# Editing an antibody Fv against a Mesorhizobium DUF982 protein

The target was a DUF982 domain-containing protein from Mesorhizobium.

Target sequence: MSEFLPLKVKFADGKSMIVGCLTDVELALEGQWRNPEAHAYREALRLVKAAKNGECRPTVAFAAFVTAAGQQRLLQTTSPSAALGIFDIMAASIKQ

Starting Fv, with heavy and light chains each numbered sequentially: VH: EVQLQESGAELMKPGASVKISCKATGYTFTDNYMEWIKQRPGHSLEWIGEINPKKGRAYYNEKVKGKVTFTADASSNTAYMQLSSLTSEDSAVYYCARDDGPLGYWGQGTTLTVSS VL: DIELTQSPATLSVTPGDSVSLSCRASQSVQEFLHWYQQKSHESPRLLIKYADILQSGIPSRFSGSGSGTDFTLSINSVETEDFGVYFCQQSFELPLTFGGGTKLDIK

The predicted pose of the binder on its target:
Amino acid sequence: MSEFLPLKVKFADGKSMIVGCLTDVELALEGQWRNPEAHAYREALRLVKAAKNGECRPTVAFAAFVTAAGQQRLLQTTSPSAALGIFDIMAASIKQ
Amino acid sequence: EVQLQESGAELMKPGASVKISCKATGYTFTDNYMEWIKQRPGHSLEWIGEINPKKGRAYYNEKVKGKVTFTADASSNTAYMQLSSLTSEDSAVYYCARDDGPLGYWGQGTTLTVSS
Amino acid sequence: DIELTQSPATLSVTPGDSVSLSCRASQSVQEFLHWYQQKSHESPRLLIKYADILQSGIPSRFSGSGSGTDFTLSINSVETEDFGVYFCQQSFELPLTFGGGTKLDIK
């Protein structure tokens, strides 16, 4: 059931989990986020529900999750490929 | 049926303030952020900002900081945008729109004309 | 801010033609790009969400494609009711931004 390159997430309360599938994304969105009103977090919630209902691809929901988590500095790298992807997302967010 | 009904057209003098309303029906008002959009004649659409109608917390485009104030009244299912210190640059059509990720539903638009 | 550039600015067609409208982003917006139609004296209407998902109630002659920086709205067999201005909009990050629009005119 690993659909994505695994990412380690560390929440605002210090708890951690590995996110590698859509079910993991759902559980991570229930964790302690720094700003649950942030635009990117709201998009992630909406798109995970859509993906579970077959209304969008799981990769779209995962991208929204990574963007939200990156903006709130919740991502920890587990591989060089994941680090490069996280860096690209964070660089785009910082420019704004 | 989701509907957003904006207040009527406004003719204002420079330096005045105006408050535009957006009344929501057909859904639970506090479930979605409300977005505000400006469209000047001959220009594209410009995002002004958004409000969380449950908590009343607003977020503004930095380009309009100090010009605009958003409020929401959950008892009347109405969002408000107040524009202060009006100039001719504020003459535009103003839309409210519901956040569905995209802007899923739009008000009919409020035309604001600021003239001496 | 993410800049969206639409082309062409104006497109003149005969009903029955098939057309494609382009939207290019200044940086990747992944799939977070949406398409709207605005007819004269009306508010915008959502057509396509998340690059390629048709909004409920929109005719199937409309379709979207693309990801990242290059996006296309296609209309198969344009009808007279389709004339107006088409905007793209990104929701990848704040501020939300719109393209300059493509006007679809009758030839």

All structures and binding effects described here were computed, and none was measured.

## Round 1

Heavy Glu50Arg + light Leu94Asn was made in the starting design, the first parent. Heavy Glu50 in CDR-H2 had formed a salt bridge with target Arg42, and light Leu94 in CDR-L3 had rested against target His39. The predicted outcome was a large loss of affinity, so the parent was kept. No reliable binding pose emerged. Repulsion between the new arginine and target Arg42 was a plausible cause, though the leucine may also have mattered.

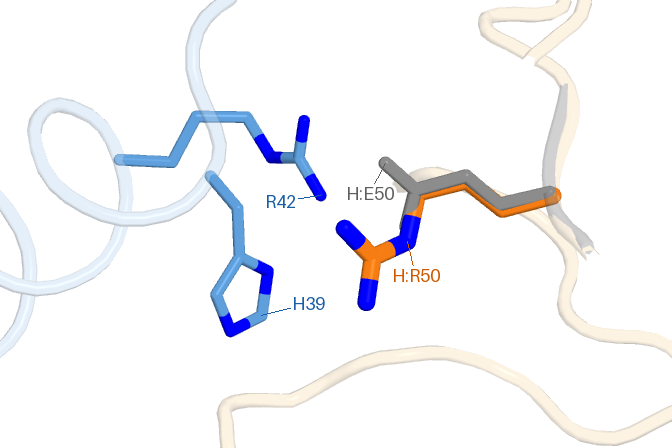
Heavy Glu50Arg is overlaid on the parent's pose near target His39 and Arg42, with the old side chain gray, the new one orange and target residues blue. In every panel, a dashed line is a polar contact in that particular model; a bond that most other predictions lack is treated as absent in the text.

## Round 2

Heavy Arg57Leu + heavy Asp99Gly removed a CDR-H2 arginine that grazed target Glu37 and a CDR-H3 aspartate that bridged target Arg42 and Arg46. As a result, predicted affinity fell sharply, and both edits were dropped. The variant could not be placed with confidence, perhaps because glycine left those target arginines without their shared countercharge.

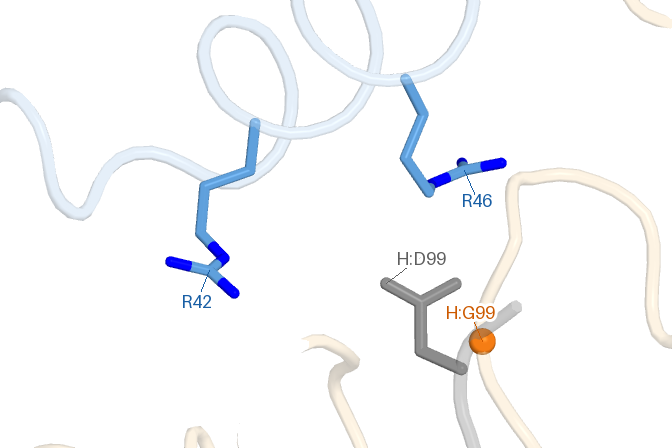
Heavy Asp99Gly is shown with target Arg42 and Arg46.

## Round 3

Heavy Asn52Arg + light Leu94Asp replaced a CDR-H2 hydrogen-bond partner of target Glu37 and the leucine beside target His39. As far as predicted binding went, the pair was strongly detrimental and was discarded. Its contacts were unresolved. Arginine, despite a suitable charge, may have been too long for the asparagine's place, while aspartate would be costly to bury where leucine had been.

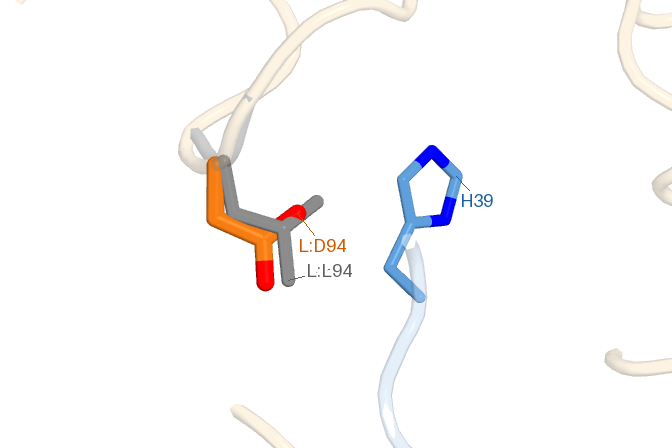
Light Leu94Asp is overlaid on the parent's pose beside target His39.

## Round 4

Heavy Asp99Trp + light Gln30Val altered the acid between target Arg42 and Arg46 and a CDR-L1 glutamine that brushed target Ala63 and Thr67. By prediction, this was likely a major setback, and the parent stood. No dependable pose was found. Tryptophan, like glycine, lacked a negative charge, suggesting that bulk could not replace the salt bridges.

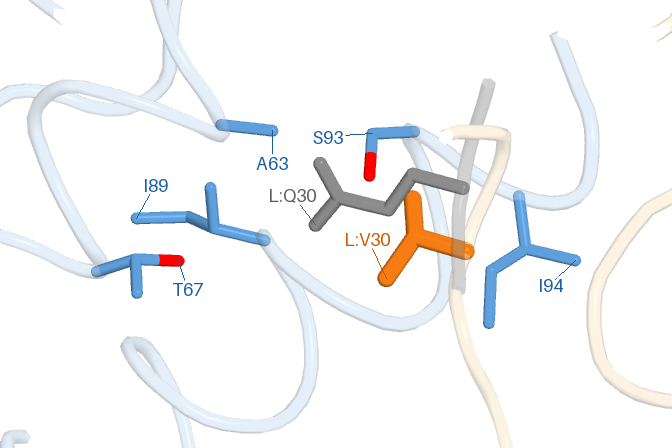
Light Gln30Val is shown with target Ala63, Thr67, Ile89, Ser93 and Ile94.

## Round 5

Heavy Glu35Ile + heavy Gly101Thr changed two marginal contacts, the CDR-H1 glutamate near target Arg42 and the CDR-H3 glycine near target Glu43 and Arg46. Following these edits, the modelled complex was far less stable, and neither was retained. The pose was uncertain, and such faint original contacts did not explain the loss. The glutamate's charge or the glycine's backbone freedom may have helped indirectly.

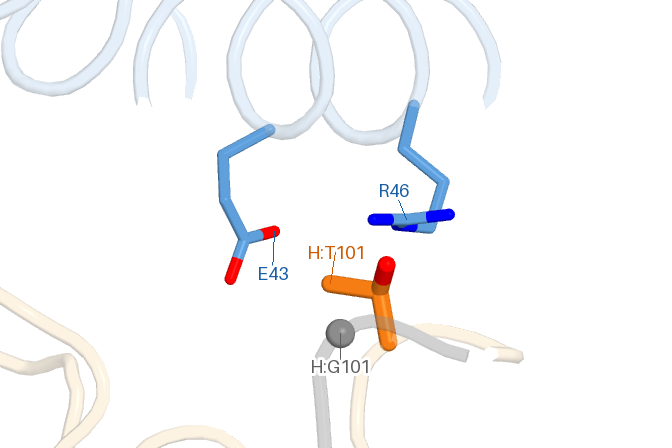
Heavy Gly101Thr is overlaid on the parent's pose near target Glu43 and Arg46.

## Round 6

Heavy Tyr33Val + light Phe92His replaced two aromatic residues. The CDR-H1 tyrosine had hydrogen-bonded to the backbone and side chain of target Glu37 while lying against target Arg42, and the CDR-L3 phenylalanine had covered target Thr67. The predicted outcome was a steep loss of affinity, leaving the parent unchanged. New contacts could not be assigned, but valine probably lacked both the reach and the hydroxyl needed for tyrosine's double role.

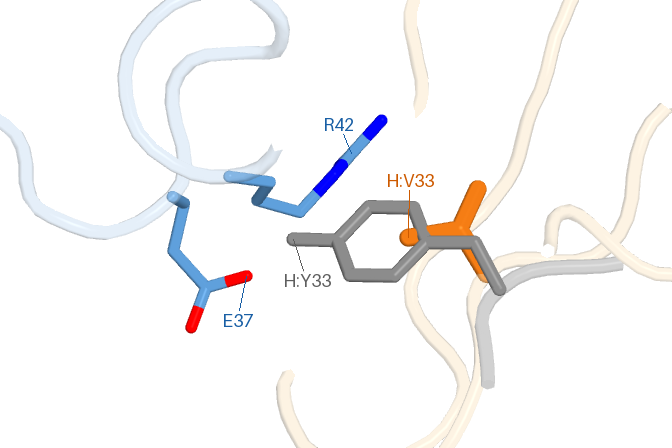
Heavy Tyr33Val is shown with target Glu37 and Arg42.

## Round 7

Light Phe32Trp + light Leu96Gln enlarged the CDR-L1 ring seated on target Leu47 and Ala64 and replaced a CDR-L3 leucine that skimmed target His39. As a result, computed affinity decreased greatly, and the pair was set aside. No clear pose remained. The indole may have crowded the hydrophobic patch, or glutamine may have disturbed packing near the junction of the two chains.

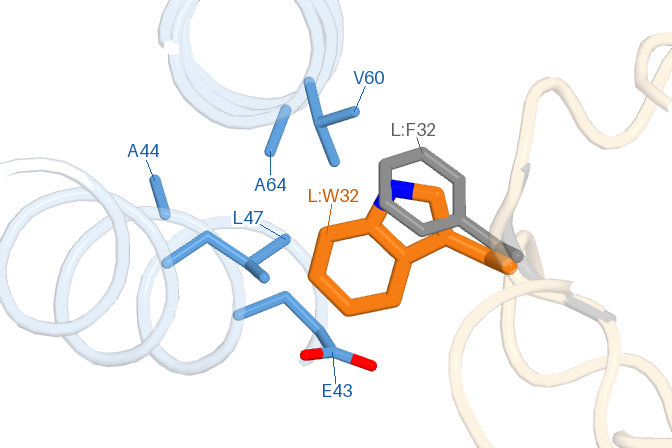
Light Phe32Trp is overlaid on the parent's pose among target Glu43, Ala44, Leu47, Val60 and Ala64.

## Round 8

Heavy Tyr33Gln + heavy Gly101Asp changed the tyrosine engaging target Glu37 and Arg42 and the glycine bordering target Glu43 and Arg46. For binding the target, the pair was predicted to be highly detrimental and went no further. Its placement was unreliable. Glutamine could donate hydrogen bonds but, like valine, offered no ring, and the aspartate may have strained the loop or repelled target Glu43.

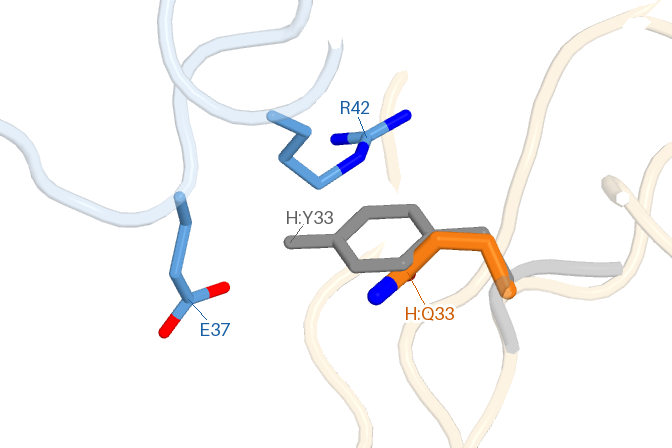
Heavy Tyr33Gln is overlaid on the parent's pose beside target Glu37 and Arg42.

## Round 9

Light Gln27Gly + light Phe32Tyr removed a CDR-L1 side chain in faint contact with target Lys95 and Gln96 and added a hydroxyl to the ring on target Leu47 and Ala64. The computation marked this as a likely severe setback, so the parent remained. No convincing pose appeared. Like tryptophan, tyrosine brought extra size and polarity to a nonpolar patch, although glycine could also have loosened the loop.

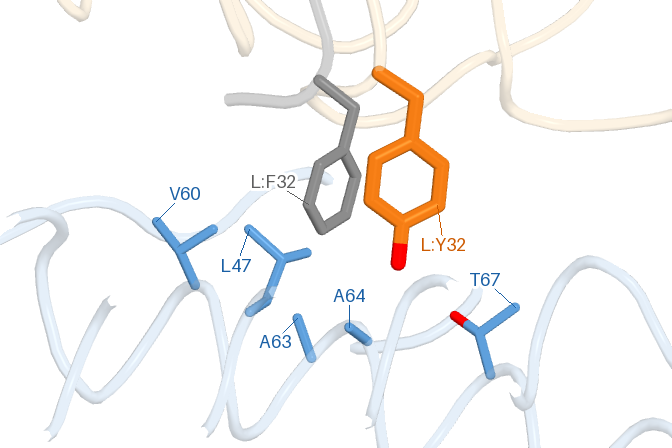
Light Phe32Tyr is shown with target Leu47, Val60, Ala63, Ala64 and Thr67.

## Round 10

Light Ile53Met + light Phe92Leu exchanged the CDR-L2 residue lying against target Cys56 and the CDR-L3 ring on target Thr67. Following these edits, the complex was predicted to be more stable, and the variant became the parent. Methionine kept the contact with target Cys56, while leucine only grazed target His39 and Thr67. The contacts alone did not explain the gain. A more flexible or smaller hydrophobic side chain may have eased the fit, but neither edit was tested alone.

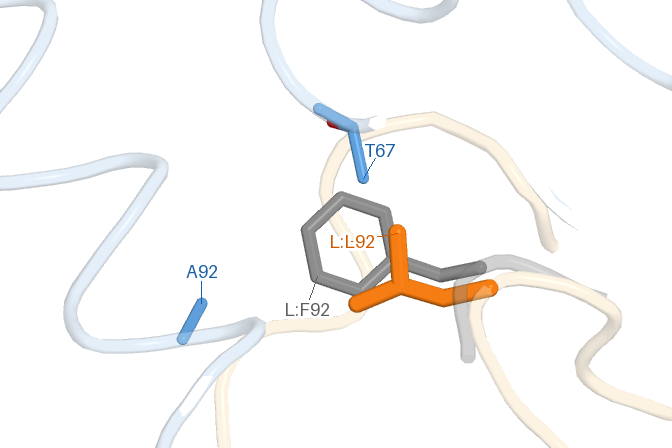
Light Phe92Leu is shown with target Thr67 and Ala92.

## Round 11

Heavy Gly101Pro + light Leu94Phe changed the new parent's glycine near target Glu43 and Arg46 and its leucine against target His39. The predicted outcome was a large drop in affinity, and neither edit was kept. The binding geometry was unresolved. Proline, like threonine and aspartate, may have denied CDR-H3 a shape available to glycine, and phenylalanine may have overfilled the leucine's space.

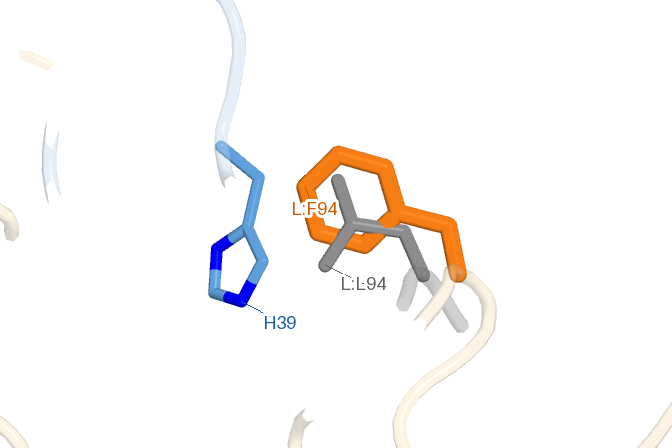
Light Leu94Phe is overlaid on the parent's pose beside target His39.

## Round 12

Light Gln27His + light Leu96Gly altered a glutamine that now had no persistent target contact and the leucine at the edge of target His39. As a result, expected affinity decreased steeply, and the parent was retained. No trustworthy pose was obtained, and the old contacts explained little. Removing the leucine may have left a cavity beneath CDR-L3.

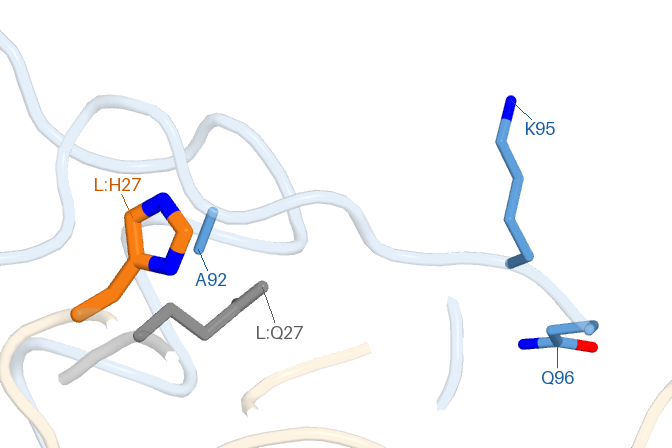
Light Gln27His is shown with target Ala92, Lys95 and Gln96.

## Round 13

Light Asp52Ile + light Glu93Gln neutralized two acids. The CDR-L2 aspartate had paired with target Arg57, whereas the CDR-L3 glutamate had no regular partner on the target. As far as modelled binding went, the combination was very detrimental and was abandoned. It gave no settled pose, and loss of the salt bridge was the simplest explanation.

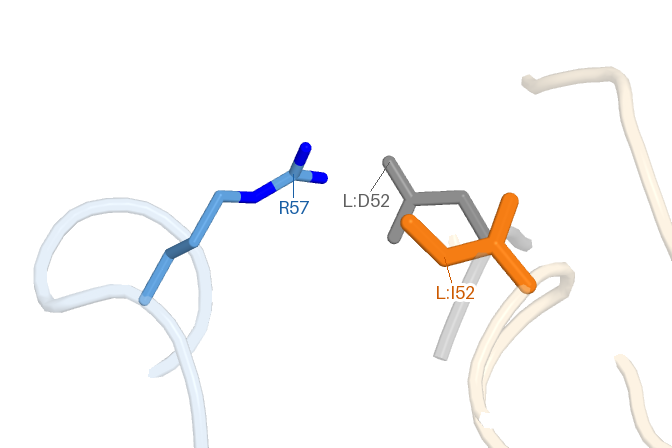
Light Asp52Ile is shown with target Arg57.

## Round 14

Heavy Glu50Tyr + light Glu93Gln replaced an acidic partner of target Arg42 and again neutralized the unengaged glutamate. The prediction pointed to a major setback, so the parent stayed. Contacts could not be established. Tyrosine, like arginine earlier, removed a carboxylate that target Arg42 probably needed, although light Glu93Gln, shared with the previous round, could not be cleared.

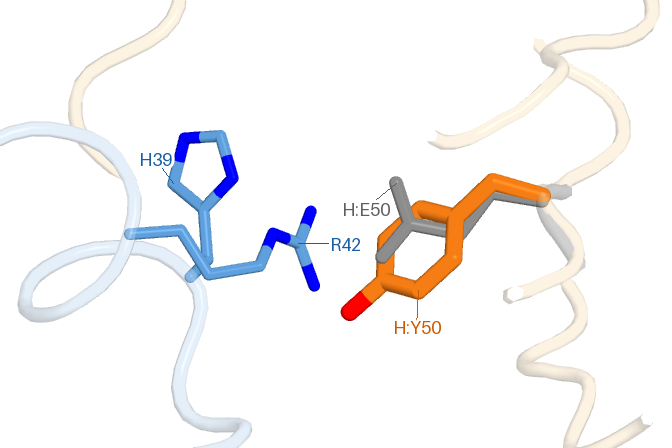
Heavy Glu50Tyr is overlaid on the parent's pose near target His39 and Arg42.

## Round 15

Light Tyr50His + light Asp52Glu lay within CDR-L2. The tyrosine had hydrogen-bonded to target Glu43 and pressed against it and target Leu47, while the aspartate had paired with target Arg57. Following the edits, the computed complex was much less stable, and both were rejected. The pose was poorly defined. Histidine may have fallen short of the tyrosine's contacts, or the longer glutamate may have misplaced an otherwise suitable charge.

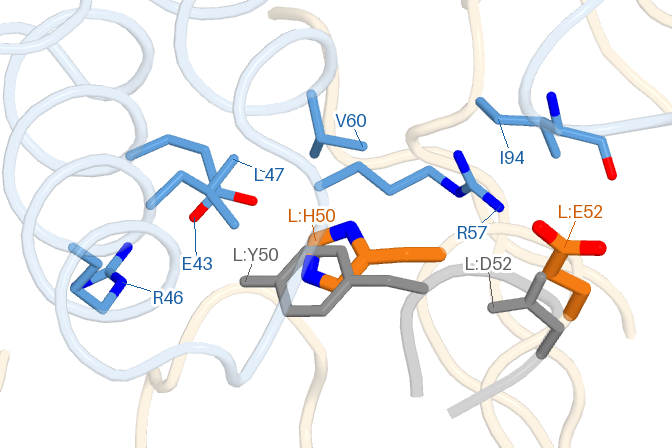
Light Tyr50His + light Asp52Glu is shown with target Glu43, Arg46, Leu47, Arg57 and Val60.

## Round 16

Heavy Asp99Tyr + light Ser28Tyr replaced the acid bridging target Arg42 and Arg46 and a CDR-L1 serine without lasting target contact. The predicted outcome was a severe loss of affinity, and the parent was kept. No credible pose emerged. As with glycine and tryptophan at heavy position 99, the missing negative charge was the likeliest cause.

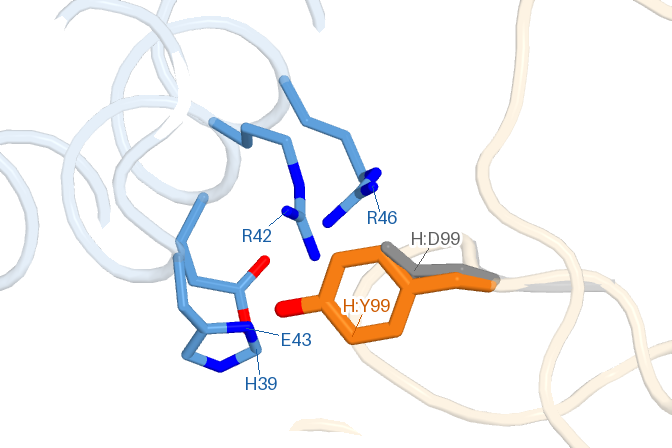
Heavy Asp99Tyr is overlaid on the parent's pose among target His39, Arg42, Glu43 and Arg46.

## Round 17

Heavy Tyr33Trp + light Tyr50Gln changed the heavy-chain tyrosine on target Glu37 and Arg42 and the light-chain tyrosine on target Glu43 and Leu47. As a result, predicted affinity fell far below the parent's, and the variant was dropped. Its contacts remained uncertain. Each tyrosine had combined ring packing with a hydrogen bond to a glutamate, a geometry that neither replacement was likely to reproduce.

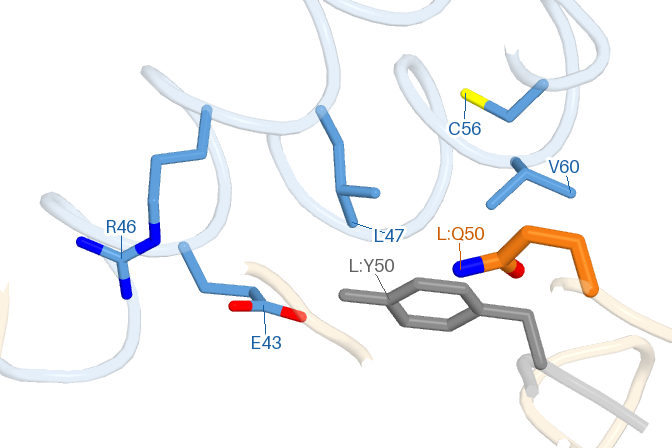
Light Tyr50Gln is shown with target Glu43, Arg46, Leu47, Cys56 and Val60.

## Round 18

Light Gln30Asp + light Ser91Arg altered two hydrogen-bonding residues. In this parent, the glutamine bonded to target Thr67, and the CDR-L3 serine bonded to target Glu43 and, through its backbone, to target His39. As far as predicted binding went, the pair was strongly beneficial, and both edits were carried forward.

Light Asp30 only brushed target Ala63 and Thr67, and light Arg91 kept just the backbone bond to target His39. Elsewhere, heavy Tyr33 regained its bond to the backbone of target Glu37, light Phe32 met target Glu43, and light Leu92 settled onto target Thr67, while heavy Tyr59 lost its hydrogen bond to target Glu37. The gain may have reflected a reseating of the whole interface. Arginine might also have complemented the charge of target Glu43, although no salt bridge appeared and neither edit could be credited alone.

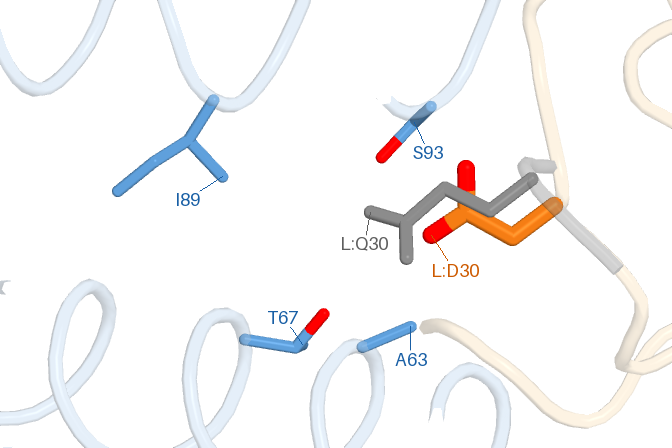
Light Gln30Asp is shown with target Ala63, Thr67, Ile89 and Ser93.

## What the predictions favored

The best design carried light Gln30Asp + light Ile53Met + light Ser91Arg + light Phe92Leu. It was predicted to bind far better than the starting design, with moderate confidence in its interface.

Final sequence: VH: EVQLQESGAELMKPGASVKISCKATGYTFTDNYMEWIKQRPGHSLEWIGEINPKKGRAYYNEKVKGKVTFTADASSNTAYMQLSSLTSEDSAVYYCARDDGPLGYWGQGTTLTVSS VL: DIELTQSPATLSVTPGDSVSLSCRASQSVDEFLHWYQQKSHESPRLLIKYADMLQSGIPSRFSGSGSGTDFTLSINSVETEDFGVYFCQQRLELPLTFGGGTKLDIK

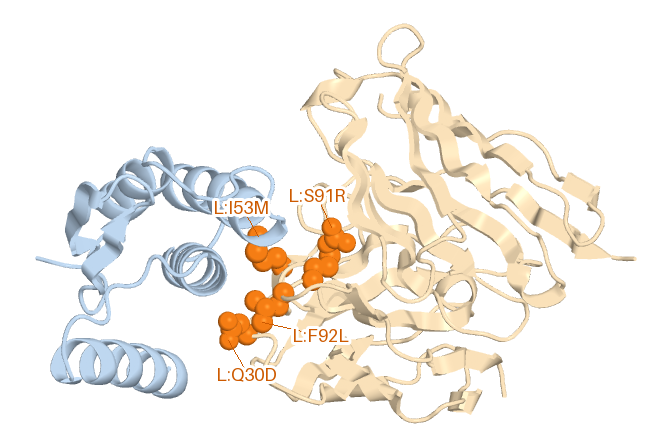
The final complex is shown with the target pale blue, the binder pale orange and side chains differing from the start as orange spheres.

On the heavy chain, the predictions favored complementary charge: acids at positions 50 and 99 for target Arg42, the latter also serving target Arg46. Heavy Asn52, Lys55 and Arg57 surrounded target Glu37 with hydrogen-bond donors and positive charge, and heavy Tyr33 linked the two sites through its hydroxyl and ring.

On the light chain, they favored Phe32 against target Leu47, Val60 and Ala64, a tyrosine at position 50 for target Glu43, and an aspartate at position 52 for target Arg57. Moderately sized hydrophobic residues completed the fit, with light Met53 on target Cys56, light Leu92 on target Thr67, and light Leu94 and Leu96 on target His39. Light Asp30 and Arg91 were favored as a pair.

The predictions argued against removing the salt-bridging acids, replacing either hydrogen-bonding tyrosine, enlarging light Phe32, substituting light Leu94 or Leu96, or giving heavy Gly101 a side chain. Because every edit was tested with a partner, each preference for a single position remained an inference.